A binder to this site on an Eggerthellaceae ABC transporter faced a mixed chemical problem: the surface was mostly helical, with aromatic and aliphatic side chains lying among acidic and basic ones. Covering nonpolar groups is generally favorable, but stripping water from charged neighbors carries a cost unless they gain new partners.

The target sequence: MESEHARAECTPYISAQGLGLRTYAGYVYRDVDVDARKSEVTAVRGRNGSGKTALLLTLAGRMKPTAGTLRVGGFELPRERAKAERHVGLGLFKGLNDLQENLSAARAAQAEFELHGLDSRRESADYLRAWGLADVMEIRVKDLTSEKLAQLGIALAFVGEPDAVAVDDVEDQLTTSQSRGLMELLSRAAREHDAAVVVGVVERELACRADACVYVAKEGE

The starting nanobody: EVQLVESGGGLVQPGGSLRLSCAASGFSLRNYAMSWVRQAPGKGLEWIGRINIKGKTDYNPSLKSLVTISRDNSKNTLYLQMNSLRAEDTATYYCATRGIAYPDEDYYQYWGQGTTVTVSS

Folding the sequences together gives this model.
Amino acid sequence: MESEHARAECTPYISAQGLGLRTYAGYVYRDVDVDARKSEVTAVRGRNGSGKTALLLTLAGRMKPTAGTLRVGGFELPRERAKAERHVGLGLFKGLNDLQENLSAARAAQAEFELHGLDSRRESADYLRAWGLADVMEIRVKDLTSEKLAQLGIALAFVGEPDAVAVDDVEDQLTTSQSRGLMELLSRAAREHDAAVVVGVVERELACRADACVYVAKEGE
Amino acid sequence: EVQLVESGGGLVQPGGSLRLSCAASGFSLRNYAMSWVRQAPGKGLEWIGRINIKGKTDYNPSLKSLVTISRDNSKNTLYLQMNSLRAEDTATYYCATRGIAYPDEDYYQYWGQGTTVTVSS
């Protein structure tokens, strides 16, 4: 009872009703409702290929749905998409925003700070230390372990103090223990940065670690 | 070298007010959530409150009306304002922090040396 009352008093930062994305090849996702609140992690759960990535990009204001309503930070999407997307950071979405593989982690962070108009040298190094990435600063992106690359991608998504962050994957090429660690990192980051976090997951165990969960079924399965 | 140095403690009369400072050096306070904790003589640690990276505060319910935490990132300094002080508020006061990636909920990564507040007639 008390948790229901508290949630009724907390307005979602991302609020979506009946979202659908239809292409000539069918529905990518269909009839999805999402409420993602600041300081919380909302899991988007589904099998690989089920439209999770497209839904995450839609919620982040980077992809336009064909049906439903979507508000992000008081902005109505798709009409106000350009305004909304400035408030939403992205983790790594493979093939979309890959880091340059020959840059060191320190240089990748420096570049991200520069894109936000921030002092890049000292500030980005201090930032990586706060995120537990001091030991890999001089390692090139291509030489990072999958765990450290995922951690770096998450850290860079919070540069500029966005109000929401979308993370595509915390499971690929990771052990179950590493994936749990990343879910716990996201939970701490959501609280400490007062951000609404949405994250794609396949496994039920990981979804259960989130504060809320939304299911996405693959069309025609 | 990473340091947290508390100051502003001392002797104060019951009913009085006091502001404690915590100066950080060797790291940027802006990237960390910060806490105030106290330890009365012969007692365990008592959490007072915390302030997150965006300035949102959360307090021990028993102290909520008596304390205010703030931060000034330009001075790399954390503050604790205490009002209506009582004898039971006599303690050593510490500021502390933990990096976001540090998973140990039982321990803070960086601690100050503490500043002592004595509330006495």

All structures and outcomes here came from computation, not from measurement. Residues were numbered sequentially along each chain, without an antibody numbering scheme. In the starting model, the binder's CDR1 lay along target residues E123 to A130, CDR2 met the region around target E161 and H193, and CDR3 reached toward target W131 and R188. Each variant carried substitutions in the binder and was compared with its parent, the best design up to that point.

Following Y32->K, the target was predicted to be bound far worse than by the parent. This CDR1 tyrosine had rested against target A130, whereas the lysine variant could not be placed reliably. A flexible, charged chain was presumably a poor replacement for a broad ring, and Y32 stayed.

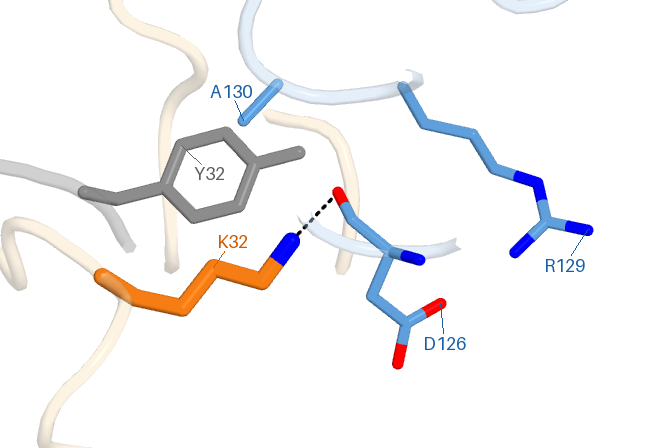
Y32->K is shown near target D126, R129 and A130, with the old side chain gray, the new one orange and target residues blue. The close-ups each come from a single predicted structure, whose polar contacts are dashed; the text counts only contacts that most of the models share.

The I100->E variant was predicted to lose a great deal of affinity. In CDR3, I100 had nestled against target W131, A189 and E192 while its backbone hydrogen-bonded to A130 and R188. With glutamate, no trustworthy binding geometry emerged, plausibly because a carboxylate was costly to bury in this partly nonpolar spot. Isoleucine was retained.

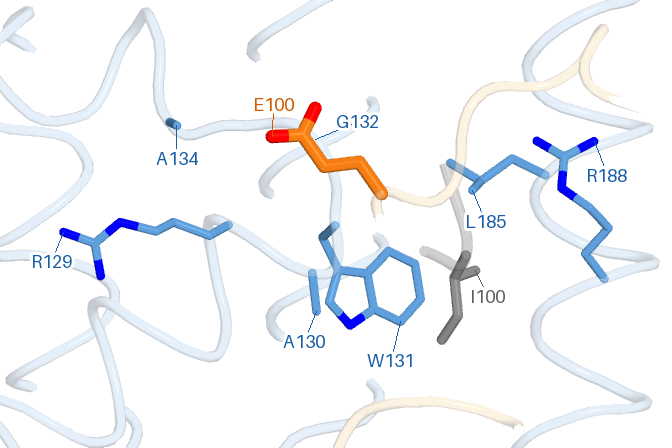
I100->E is laid onto the parent's pose, near target A130, W131, L185 and R188.

For N31->F + A101->L, the predicted interface was better than the parent's. In CDR1, N31 had leaned only on target Y127, while phenylalanine also reached F113, E123 and D126. In CDR3, A101 had grazed several target residues, and leucine settled against G132. Greater nonpolar coverage probably helped, although neither substitution could be credited alone. The pair became the new parent.

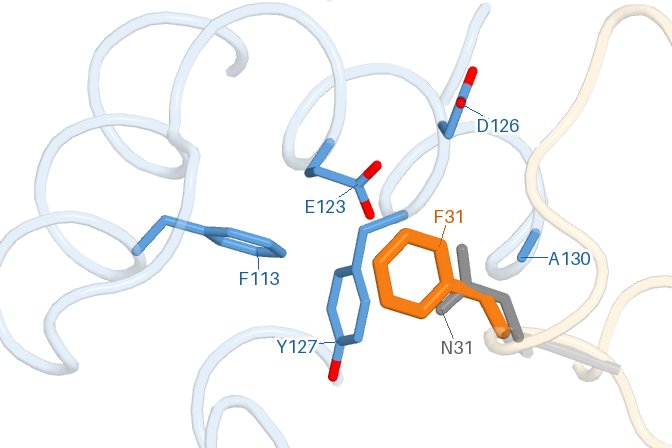
N31->F is shown with target F113, E123, D126, Y127 and A130.

After A33->M, the target was expected to be bound more tightly. The CDR1 alanine had scarcely reached target E192, and the longer methionine lay against it, perhaps filling spare space. Elsewhere, binder D104 gained a salt bridge to target R191 while nearing the like-charged E192, and binder R50 no longer sat close to R191. M33 was carried forward.

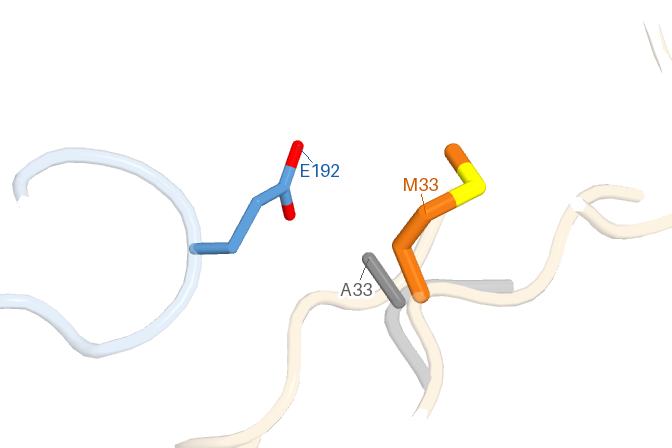
A33->M is shown beside target E192.

The Y32->H + I53->V variant lost predicted affinity and was set aside. Histidine still touched target A130, and the CDR2 valine kept isoleucine's backbone hydrogen bond to E192 and its contacts with E192 and H193. Polar contacts shifted elsewhere: binder R50 lost its salt bridge to target E192, while binder K56 gained one to D194. The smaller side chains may have fitted less snugly, but the contacts gave no clear explanation.

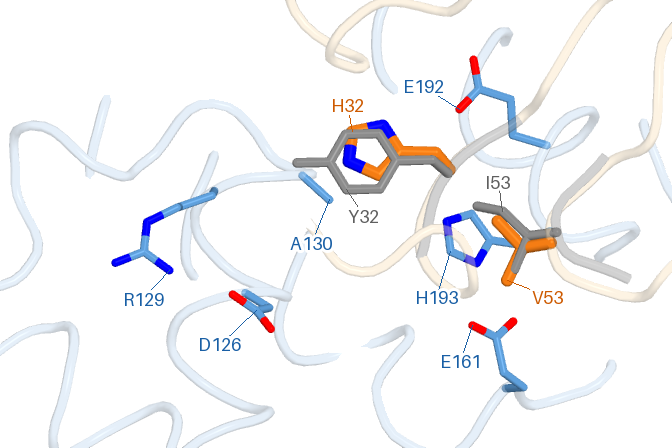
Y32->H + I53->V is shown with target residues including A130, E192 and H193.

With K54->Y, the computed interface was far worse than the parent's. This CDR2 lysine had run alongside target E161, H193 and D194 and hydrogen-bonded to the backbone of P162 and H193. The tyrosine variant found no dependable placement, suggesting that this acidic region suited a slender, positive hydrogen-bond donor. K54 remained.

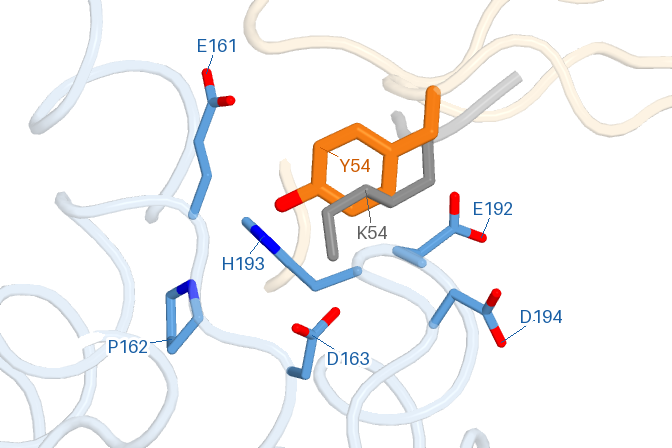
K54->Y is shown among target E161, P162, D163, H193 and D194.

Following G99->D, modelled binding was stronger. The CDR3 glycine had only brushed target A130, whereas aspartate sat against both A130 and G132. Binder I100 also reached target L185 and binder K56 paired with D194, although the bridge from binder R50 to E192 and two backbone hydrogen bonds disappeared. A short side chain may have filled a gap and steadied the loop. This variant became the parent.

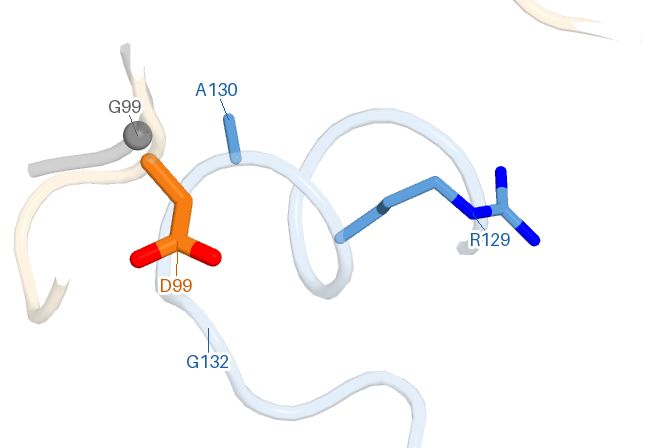
G99->D is shown with target R129, A130 and G132.

The F31->Y variant was predicted to keep about the parent's affinity. Tyrosine preserved the ring contacts with target F113, E123, D126 and Y127 and added a hydrogen bond to E123, but binder R30 lost its salt bridge to that glutamate. One polar contact seemed to have been traded for another, and F31 stayed.

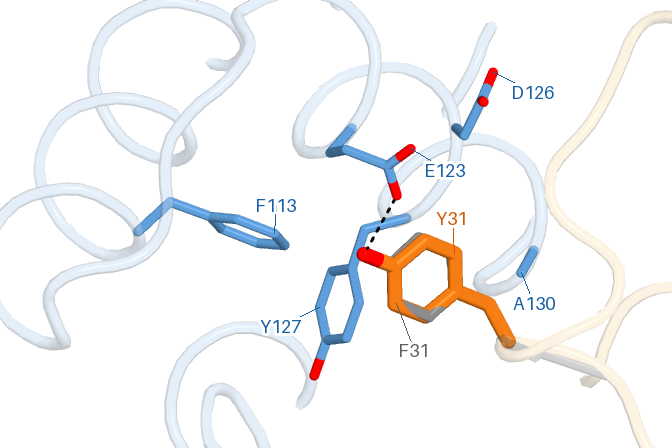
F31->Y is shown against target F113, E123, D126 and Y127.

For S28->R, the predicted interface was roughly equal to the parent's. The CDR1 serine had hydrogen-bonded to target D126. Arginine gave up that bond and formed a salt bridge with E123, but also approached the positive R122. These effects may have cancelled, and serine was kept.

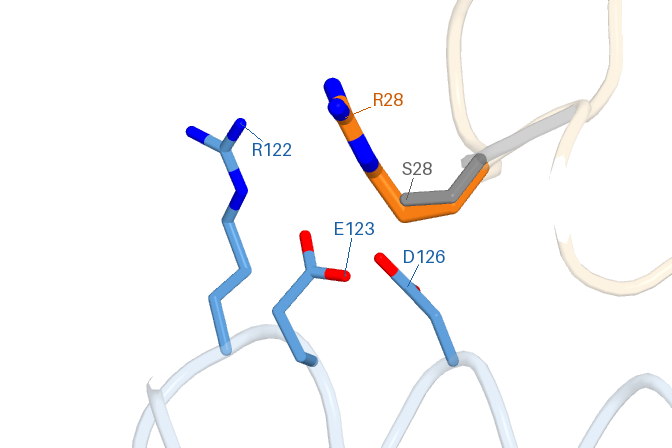
S28->R is shown near target R122, E123 and D126.

After P103->R, the target was expected to be bound about as well as before. The CDR3 proline had only skimmed target R188, and arginine made no lasting contact, so little seemed to be at stake. The parent was unchanged.

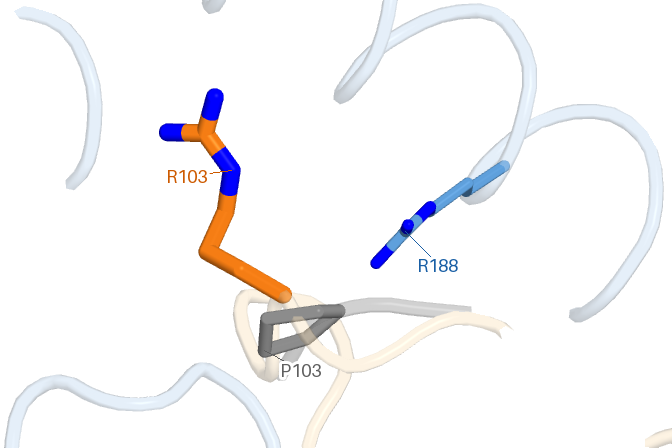
P103->R is shown with target R188.

The F31->L + I100->V variant suffered a large loss of predicted affinity and was dropped. Leucine held on to target D126 and Y127 but lost F113 and E123. Valine retained the backbone hydrogen bonds yet no longer packed against R188, A189 or E192, and the binder shifted. Trimming both side chains apparently left too little contact, although their separate costs were unknown.

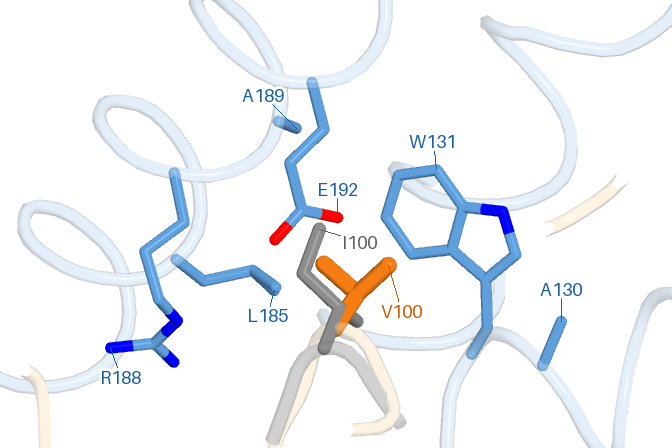
I100->V is shown with target A130, W131, L185, R188, A189 and E192.

With Y108->F, the computed interface was about level with the parent's. Neither ring at this CDR3 position engaged the target consistently, which probably explained why the hydroxyl mattered little. Y108 was left in place.

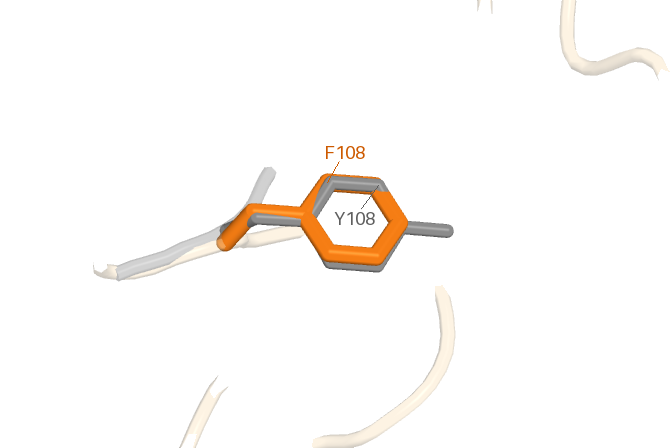
Y108->F is shown with no target residue near enough to draw.

Following D99->W, predicted binding was far weaker. Aspartate had contacted target A130 and G132, while tryptophan kept only G132, and binder S28 stopped packing against target D126. Since aspartate had improved on glycine, the position seemed to have room for a small side chain but not a bulky indole. D99 stayed.

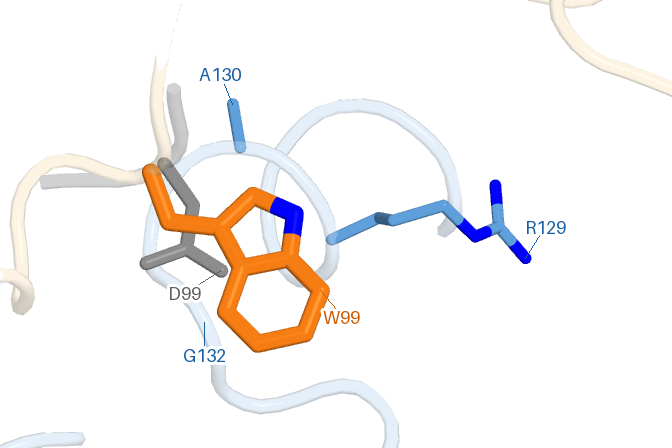
D99->W is shown beside target R129, A130 and G132.

The L101->Y + Y102->Q variant roughly matched the parent's expected affinity and was not adopted. In the parent, L101 covered target W131, G132, Q151 and L185. Tyrosine kept the latter two and hydrogen-bonded to E147 and, through its backbone, to R188, while position 102 lost its own backbone bond to R188. Salt bridges were both gained and lost elsewhere, suggesting an even exchange.

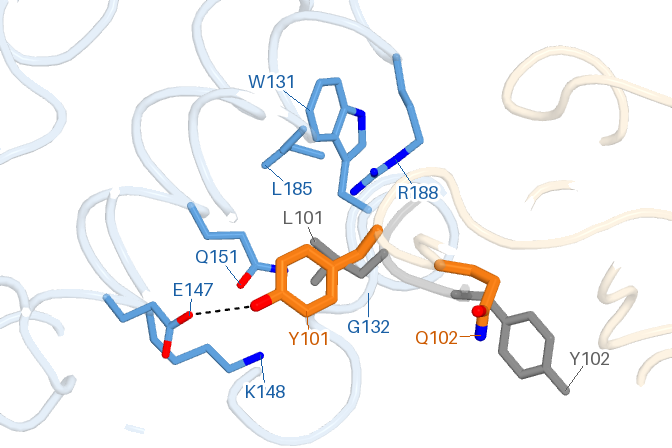
L101->Y + Y102->Q is shown with target W131, E147, Q151, L185 and R188.

For D99->W + L101->F, the predicted interface was far worse, and the parent stood. Tryptophan met target R129 instead of A130 and G132. Phenylalanine kept most of leucine's contacts, but both it and binder I100 lost touch with target L185. Tryptophan alone had already caused a large drop, so this result said little about phenylalanine.

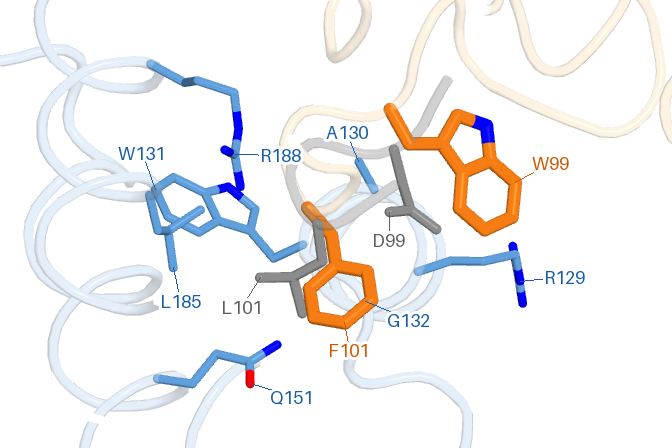
D99->W + L101->F is shown with target R129, A130, W131, G132, Q151 and L185.

After F31->R, the target was predicted to be bound far more weakly. The ring contacts around target F113 and Y127 vanished, and the binder adopted a different pose, with arginine paired to target E85 and close to the positive R62. A charged chain apparently could not stand in for the ring, so the substitution was discarded.

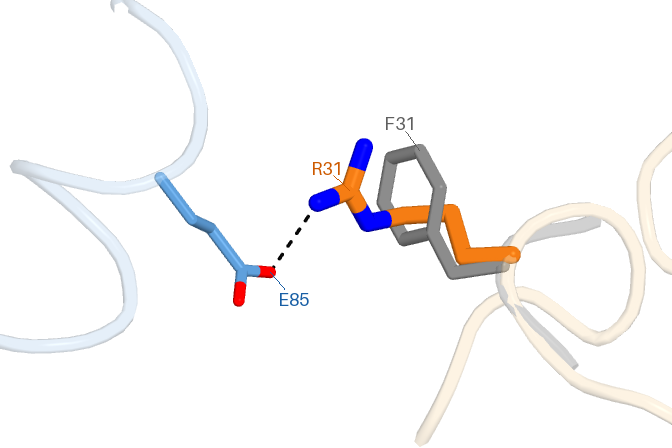
F31->R is shown near target E85, with the parent laid onto the new pose.

The F31->M variant lost modelled affinity and was not kept. Methionine still met target E123, D126 and Y127 but missed F113. Phenylalanine and tyrosine had both reached that residue, suggesting that aromatic shape mattered beyond hydrophobicity alone.

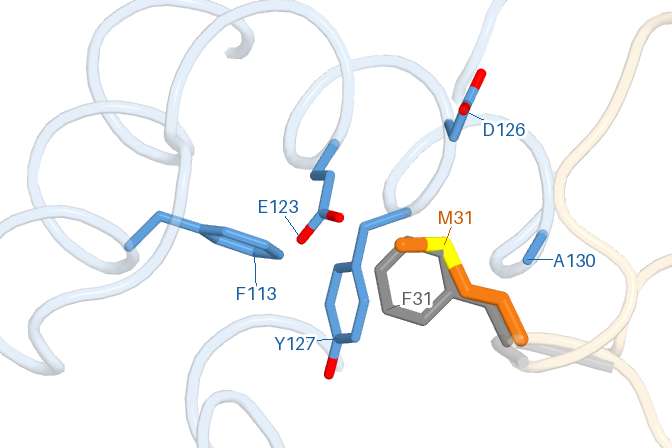
F31->M is shown with target F113, E123, D126, Y127 and A130.

The best design overall was N31->F + A33->M + G99->D + A101->L. Its interface was modelled with confidence and was predicted to be far better than that of the starting nanobody.

Its sequence: EVQLVESGGGLVQPGGSLRLSCAASGFSLRFYMMSWVRQAPGKGLEWIGRINIKGKTDYNPSLKSLVTISRDNSKNTLYLQMNSLRAEDTATYYCATRDILYPDEDYYQYWGQGTTVTVSS

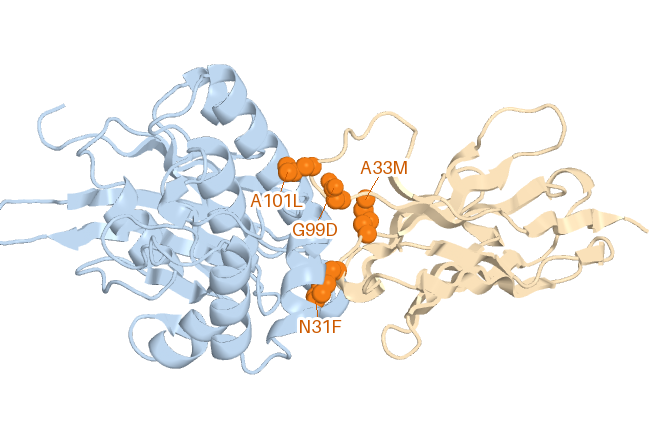
The whole final complex is shown with the target pale blue, the binder pale orange and side chains that differ from the start as orange spheres.

Taken together, the predictions favored an aromatic ring at binder position 31, either phenylalanine or tyrosine, against target F113 and Y127, followed by tyrosine at 32 over A130 and methionine at 33 along E192. In CDR2, they favored lysine at 54, whose amine could meet the target's backbone carbonyls and D163. In CDR3, they favored a compact aspartate at 99, isoleucine at 100 against target W131, L185 and A189, and leucine or possibly tyrosine at 101, although that position was never varied alone.

The substitutions tried at binder positions 28, 103 and 108 made little predicted difference, and new polar contacts brought no advantage when they merely replaced old ones. The changes to avoid, according to the predictions, were arginine or methionine in place of the ring at 31, lysine at 32, glutamate at 100, tyrosine at 54, tryptophan at 99, and paired trimming of either 31 and 100 or 32 and 53.